The target is a tetratricopeptide repeat protein from Helicobacter pylori, or possibly one domain of it. Its site spans several helices and their connecting loops, mixing aromatic and aliphatic side chains with polar and charged ones.

Target sequence: MAEPNPEELFDRGKDIFNFAVNGGGGEFRPDSLEAKEYYIQAKKYFEKACELNYAKGCVNLGSLYQGEGLVIGEKNPRLKERLEKAVQYYSKACELDYDGGCLVLLTRDKLVNKQEVFQYLSKACDLNNDYGCSTLGAMQYQGKVVVKNEKQAMKKFEKACKLGFKEVCEMVTYKGLCELGHKEACEIFSLEVLCRLSDLKACGMSYDKRKALGF

The binder is a 72-residue minibinder that meets the site with two helices.

Starting sequence: MKKVLPQEATRMLIGFRFFLNGKLIEMKDGSDTMLMLELIIEFNEEIDEADVEEYQEIIEKYKKKYNELFGN

Backbone model:
Amino acid sequence: MAEPNPEELFDRGKDIFNFAVNGGGGEFRPDSLEAKEYYIQAKKYFEKACELNYAKGCVNLGSLYQGEGLVIGEKNPRLKERLEKAVQYYSKACELDYDGGCLVLLTRDKLVNKQEVFQYLSKACDLNNDYGCSTLGAMQYQGKVVVKNEKQAMKKFEKACKLGFKEVCEMVTYKGLCELGHKEACEIFSLEVLCRLSDLKACGMSYDKRKALGF
Amino acid sequence: MKKVLPQEATRMLIGFRFFLNGKLIEMKDGSDTMLMLELIIEFNEEIDEADVEEYQEIIEKYKKKYNELFGN
Repeated sequence: MAEPNPEELFDRGKDIFNFAVNGGGGEFRPDSLEAKEYYIQAKKYFEKACELNYAKGCVNLGSLYQGEGLVIGEKNPRLKERLEKAVQYYSKACELDYDGGCLVLLTRDKLVNKQEVFQYLSKACDLNNDYGCSTLGAMQYQGKVVVKNEKQAMKKFEKACKLGFKEVCEMVTYKGLCELGHKEACEIFSLEVLCRLSDLKACGMSYDKRKALGF
Repeated sequence: MKKVLPQEATRMLIGFRFFLNGKLIEMKDGSDTMLMLELIIEFNEEIDEADVEEYQEIIEKYKKKYNELFGN
């Protein structure tokens, strides 16, 4: 019998986990010892998939570490250690050239220093992730974590646009209009850069300005 | 909402994390990716400070937020 490949191991883990969550289609209680055995088995499948360098297995394994352990009467004393382990598995997924792993790692950005965040965004952009490129460009434009570099920032925005990020395509247009002397476009572009850095107030201000000007 | 045992709530949390991560990875445009990341970061901050007895309520809160943002 041929040994299962890592994708098959990952799929088995997913199927077992979903089966257990649904109480085996009514065959057992979700809180039973039977369900517990299935969850342990699912974890083992994700472990094997990750050991064989299947990035999606590493992502799910990291998620399991985040969900384990709450200690009586307070937060789990090992919560930080479990989160750090989760970050290690998410980092492995990103390093295995899976942009989804890079994105999931960013959900724990407070556990990762700012230089590492820049490196993971750079990796995501190299893997043709449009969010990665747009955020990286905004960081380079503002000089966040790295020396300000508008030329490189615009290259990243252009890549994000080519990858399908329509709002960033509009940003490139506004920058062009700004350079032609259209001052309202300069203001919109500046707000859009902040919006790419998750400043939702700037996103709203940009929207209002664009509507008022008919853009 | 029916209250569940701590072990069951923990497994519900794991399942919801698989859901959120799956949706994040599947996002097709960068604006949705940005909103999804912010939603998950907020969720993580609440769940990290929560006791297991609060997990169900937080999960339902963020299911509602997800549906408000993405229409599902």

All structures and effects on binding described here are computational predictions, not measurements.

The first design, Leu5Ser/Ile14Thr/Leu37Ile, is predicted to outperform the starting binder. In the binder's opening loop, Ser5 adds a hydrogen bond to target Asp31, a carboxylate that plausibly prefers a hydroxyl neighbour to leucine. Thr14 in helix 1 keeps target Phe17 and Leu64 but leaves Gly67, while Ile37 in helix 2 keeps target Thr107 and Tyr131 but leaves Leu106. No single swap can take the credit, and all three carry forward.

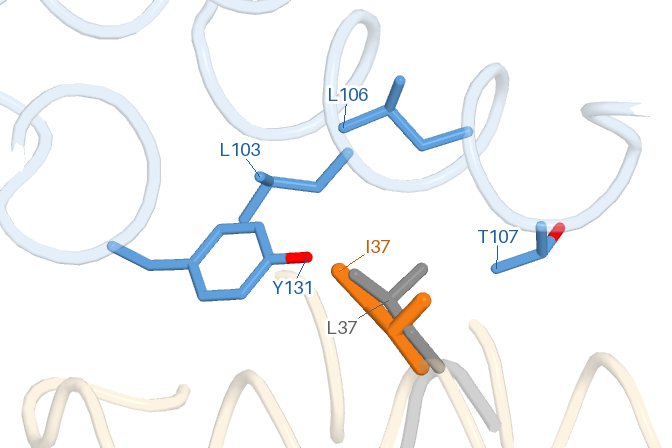
Leu37Ile, with the old side chain gray, the new one orange, and target Leu103, Leu106, Thr107 and Tyr131 blue. These views use one predicted model apiece and draw its polar contacts as dashes; a bond that most other predictions lack is treated as absent in the text.

The Leu24Trp variant's predicted affinity is far lower than that of the best design so far. Leucine in helix 1 rests against target Leu103 and Val104, whereas tryptophan keeps only Leu103. The binder shifts and loses contacts as distant as its Ser5 hydrogen bond, which suggests the indole is too bulky. Leu24 stays.

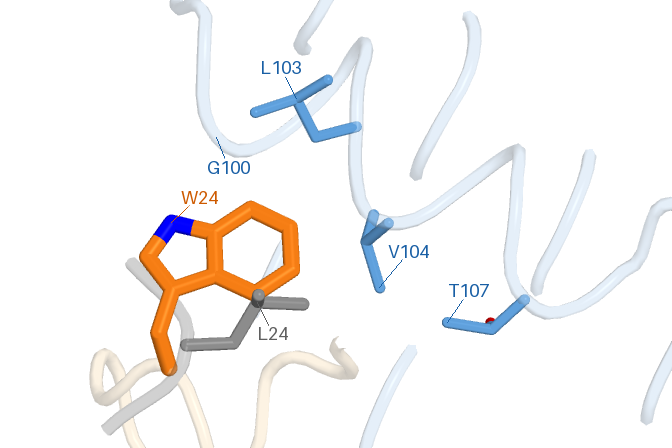
Leu24Trp beside target Gly100, Leu103, Val104 and Thr107.

With Gly30Ser/Glu45Trp/Asp48Ile, binding is expected to decrease sharply. Along helix 2, Ser30 still hydrogen-bonds to target Asp130 and adds contact with Tyr131 and Phe165. However, Trp45 merely leans on target Lys110 where glutamate formed a salt bridge, and Ile48 gives up the bridge to target Arg108 and contact with Leu79. Lost charge pairing may contribute, but the effects cannot be separated, and none of the swaps is kept.

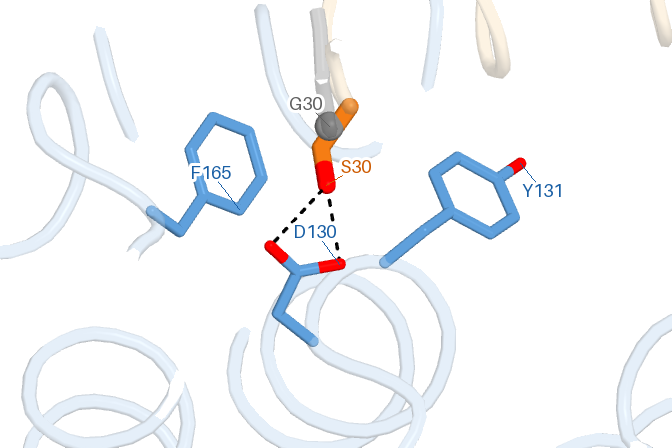
Gly30Ser beside target Asp130, Tyr131 and Phe165.

For Asp48Phe alone, we'd expect weaker binding than for the best design so far. Phenylalanine preserves contact with target Leu79 but cannot pair with Arg108. Hydrophobic bulk seems a poor substitute for that salt bridge, so the binder retains Asp48.

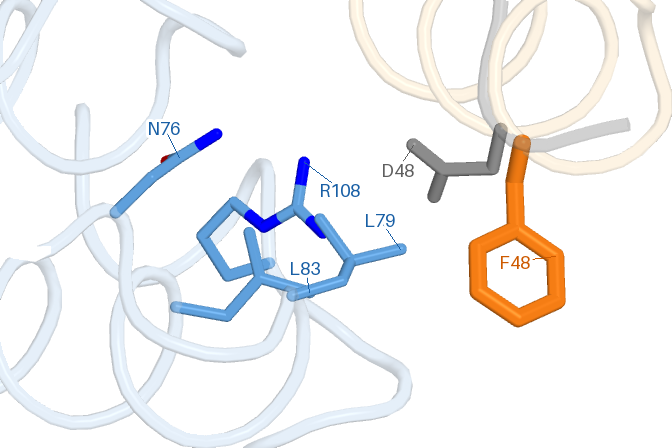
Asp48Phe among target Asn76, Leu79, Leu83 and Arg108.

As modelled, Phe18Tyr/Glu38Asp/Glu49Asn leaves the binder about as good at binding as before. In helix 1, Tyr18 holds on to target Phe17 and Phe46 and adds a hydrogen bond to Asn60, but loses Ser63 and Leu64. In helix 2, the shorter Asp38 still hydrogen-bonds to target Ser198, and position 49 has no consistent partner either way. Gains and losses may cancel, and the swaps are set aside.

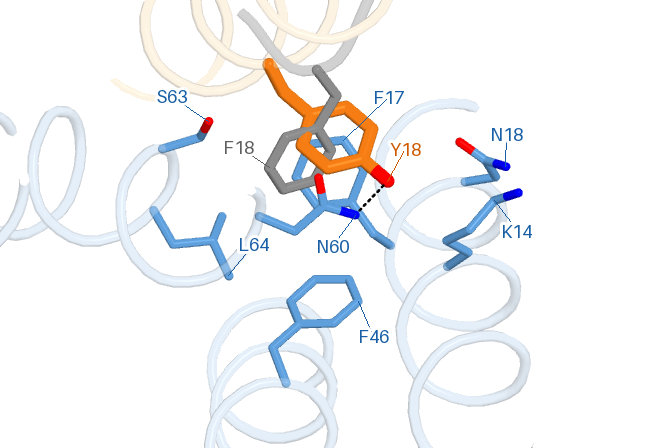
Phe18Tyr with target residues including Phe17, Phe46, Asn60, Ser63 and Leu64.

The Phe18Ile design is predicted to underperform the best design so far. Isoleucine still reaches target Phe17, Asn60 and Ser63, but no longer Phe46 or Leu64. A short, branched side chain probably fills this partly aromatic pocket less well than a ring does. The binder keeps Phe18.

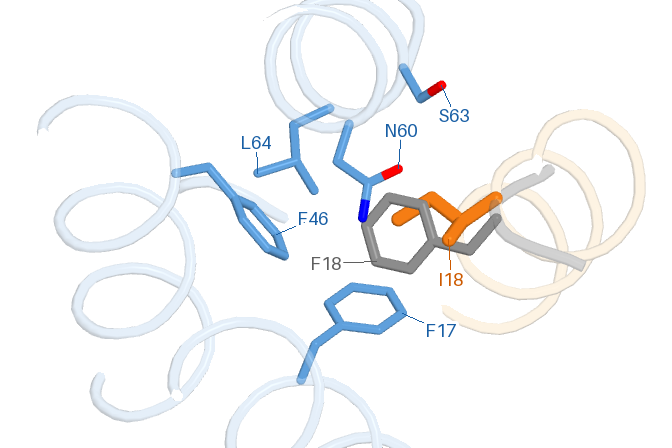
Phe18Ile among target Phe17, Phe46, Asn60, Ser63 and Leu64.

The computed affinity of Ser5Arg/Asp48Gln/Ala50Glu is far lower. The swaps remove the serine that bonds to target Asp31 and the charge that pairs with target Arg108, while the binder's loop residue Ala50 has no lasting contact to lose. The variant cannot be placed reliably on the target, so no new contacts explain the result, and it is dropped.

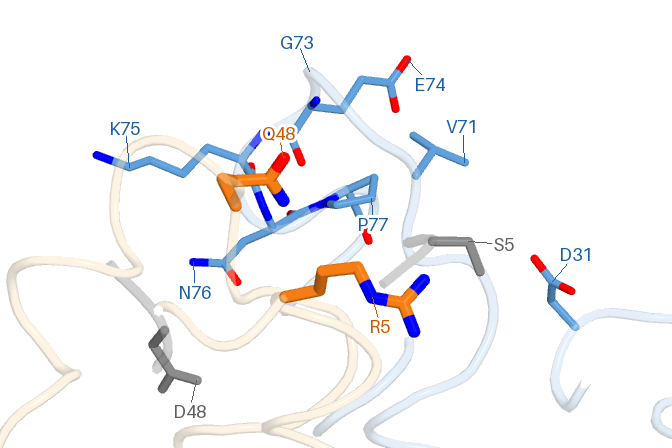
Ser5Arg and Asp48Gln laid onto the earlier design's pose, with target residues including Asp31, Val71, Lys75 and Asn76.

For Ile37Asn, we'd expect binding to be weaker. Isoleucine sits against target Thr107 and Tyr131, but asparagine only grazes them and nearby Leu103 and Leu106. A polar amide is probably ill suited to this largely nonpolar patch, and Ile37 remains in the binder.

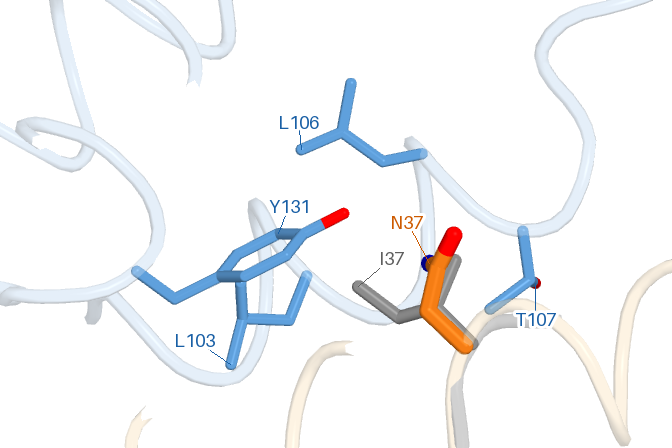
Ile37Asn facing target Leu103, Leu106, Thr107 and Tyr131.

With Glu45Arg, binding is expected to increase over the best design so far. The charge reversal trades a salt bridge with target Lys110 for one with Asp109, although the positive Lys110 stays close. Binder Ile37 and Ile41 gain contact with target Leu106 and Asp109 respectively, while binder Ile25 and Thr33 lose some packing. The new pairing and helix 2 contacts apparently outweigh the costs, and Arg45 carries forward.

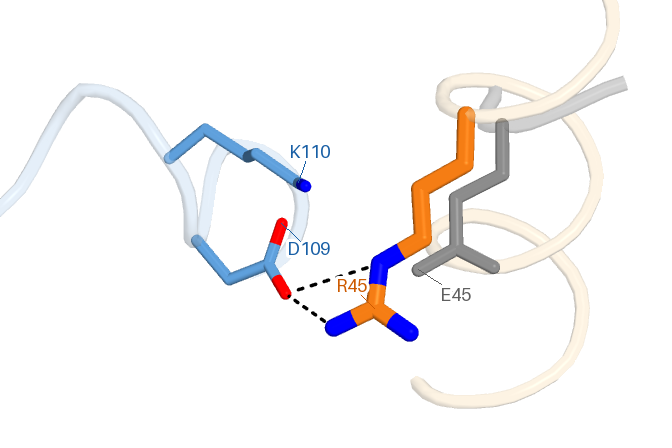
Glu45Arg beside target Asp109 and Lys110.

In the model, Arg11Met appears to leave binding no better or worse. Arginine in helix 1 hydrogen-bonds to the backbone of target Val21 and touches Pro30 and Tyr39; methionine keeps Tyr39 and picks up Val71. Elsewhere, binder Glu49 gains a salt bridge to target Lys110, while hydrogen bonds to target Asp130 and Glu167 disappear. Arginine's charge seems dispensable here, but the swap is not adopted.

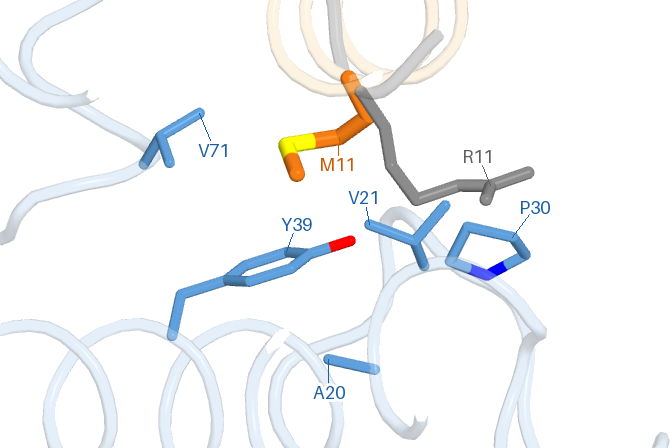
Arg11Met among target Ala20, Val21, Pro30, Tyr39 and Val71.

The Thr10Ser design is predicted to perform much like the best design so far. Threonine in helix 1 only brushes target Glu68 and Val71, and serine settles against Leu70 in the same loop. The missing methyl group probably contributes little, and the binder keeps Thr10.

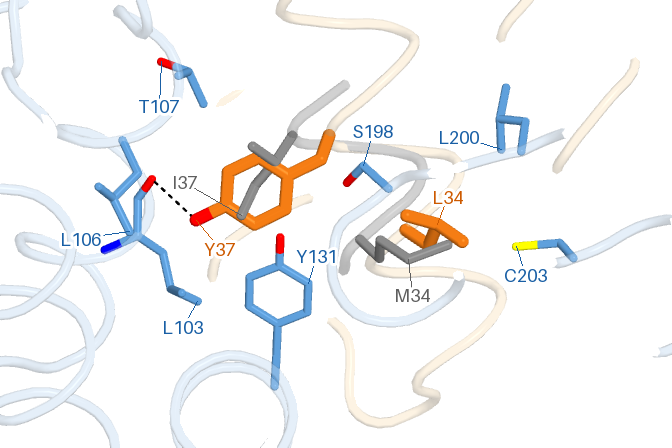
Thr10Ser near target residues including Gly67, Glu68, Leu70 and Val71.

The Arg17Ile variant's predicted affinity is higher. Arginine in helix 1 touches target Gln66 but lies close to the like-charged Arg108. Isoleucine removes that charge, keeps Gln66 and adds target Ser63, while binder Asn44 gains a hydrogen bond to Gln66. Relief of repulsion and closer packing are both plausible causes, despite lost contacts with target Asp130 and Leu106. Ile17 carries forward.

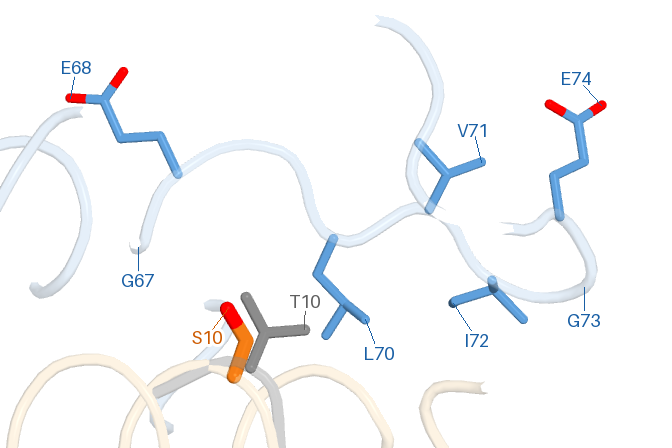
Arg17Ile beside target Ser63, Gln66, Gly67 and Arg108.

With Thr10Tyr/Arg11Leu/Ile17Ser, binding is expected to decrease. Tyr10 touches target Gly67 instead of Glu68, and Leu11 adds target Phe17 to Tyr39. Ser17 exchanges packing against target Ser63 and Gln66 for a hydrogen bond to Gln66, while binder Asn21 and Asn44 lose their bonds to target Tyr90 and Gln66. Losing isoleucine's bulk may matter, but this design does not isolate it, and all three swaps are discarded.

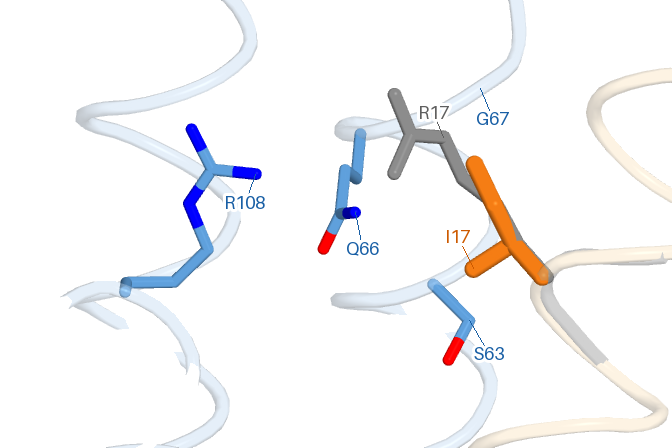

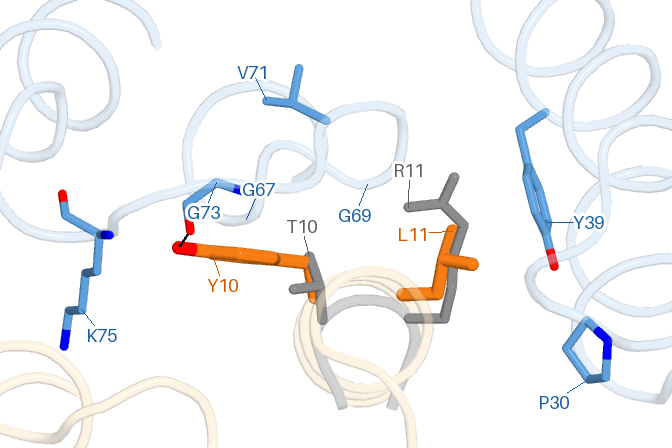

Arg11Leu and Thr10Tyr with target residues including Pro30, Tyr39, Gly67 and Val71.

For Thr14Ile, which restores the starting residue, we'd expect binding on par with the best design so far. Threonine by now touches target Phe17, Leu64 and Gly67 and hydrogen-bonds to the backbone of Gly67 and Glu68. Isoleucine keeps only the packing against Phe17 and Gly67, while binder Ile25 regains target Val104. Those hydrogen bonds appear replaceable, though Thr14 stays.

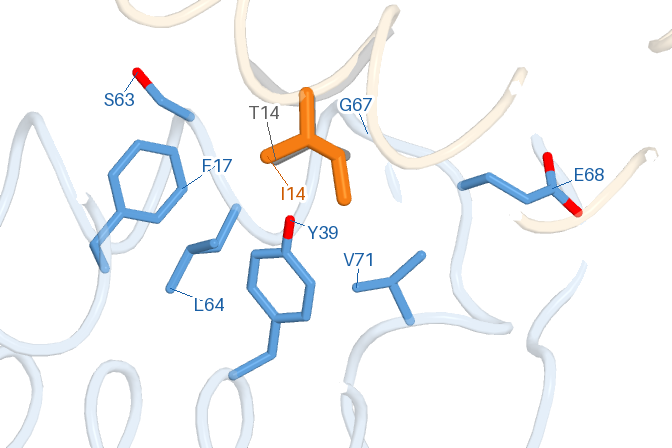
Thr14Ile with target residues including Phe17, Leu64, Gly67 and Glu68.

As modelled, Arg11Leu alone leaves binding essentially unchanged. Both side chains lie against target Tyr39, suggesting that an aliphatic stretch is enough. This also points toward positions 10 and 17, or the combination, as the source of the loss with Thr10Tyr/Arg11Leu/Ile17Ser. The binder retains Arg11.

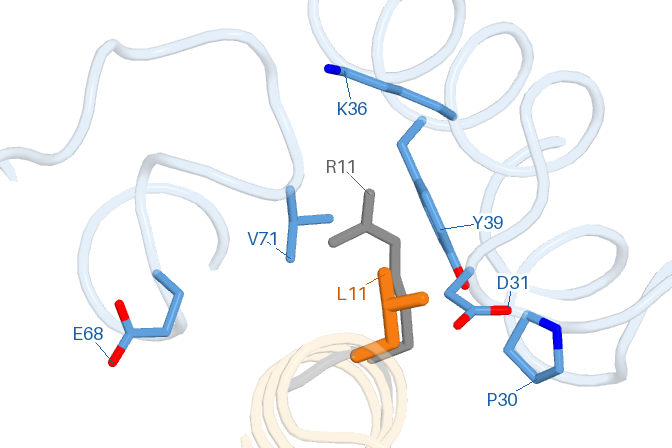
Arg11Leu near target Pro30, Asp31, Lys36, Tyr39, Glu68 and Val71.

The best design overall is Leu5Ser/Ile14Thr/Arg17Ile/Leu37Ile/Glu45Arg. It is predicted to bind far better than the start, with a confidently modelled interface.

Final sequence: MKKVSPQEATRMLTGFIFFLNGKLIEMKDGSDTMLMIELIIEFNREIDEADVEEYQEIIEKYKKKYNELFGN

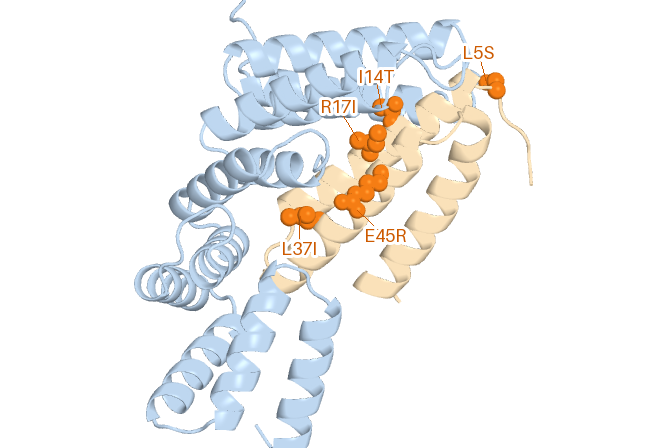
The final complex, with the target pale blue, the binder pale orange and side chains that differ from the start as orange spheres.

Against this target, the predictions favor a binder with well-fitted nonpolar side chains on both helices. Helix 1 does best with isoleucine rather than arginine at 17, an aromatic ring at 18 reaching target Phe17 and Phe46, and leucine at 24 against target Leu103 and Val104. On helix 2, they favor isoleucine over asparagine at 37, beside target Thr107 and Tyr131, followed by matched charges: Arg45 for target Asp109 and Asp48 for target Arg108. Binder Ser5 offers target Asp31 a hydrogen bond, although its benefit is never isolated, and positions 10, 11 and 14 tolerate the single swaps tried.

The predictions argue against tryptophan at binder position 24, losing the ring at 18 or the acid at 48, and making 37 a polar amide. They also strongly disfavor Gly30Tyr/Met34Leu/Ile37Tyr as a combination.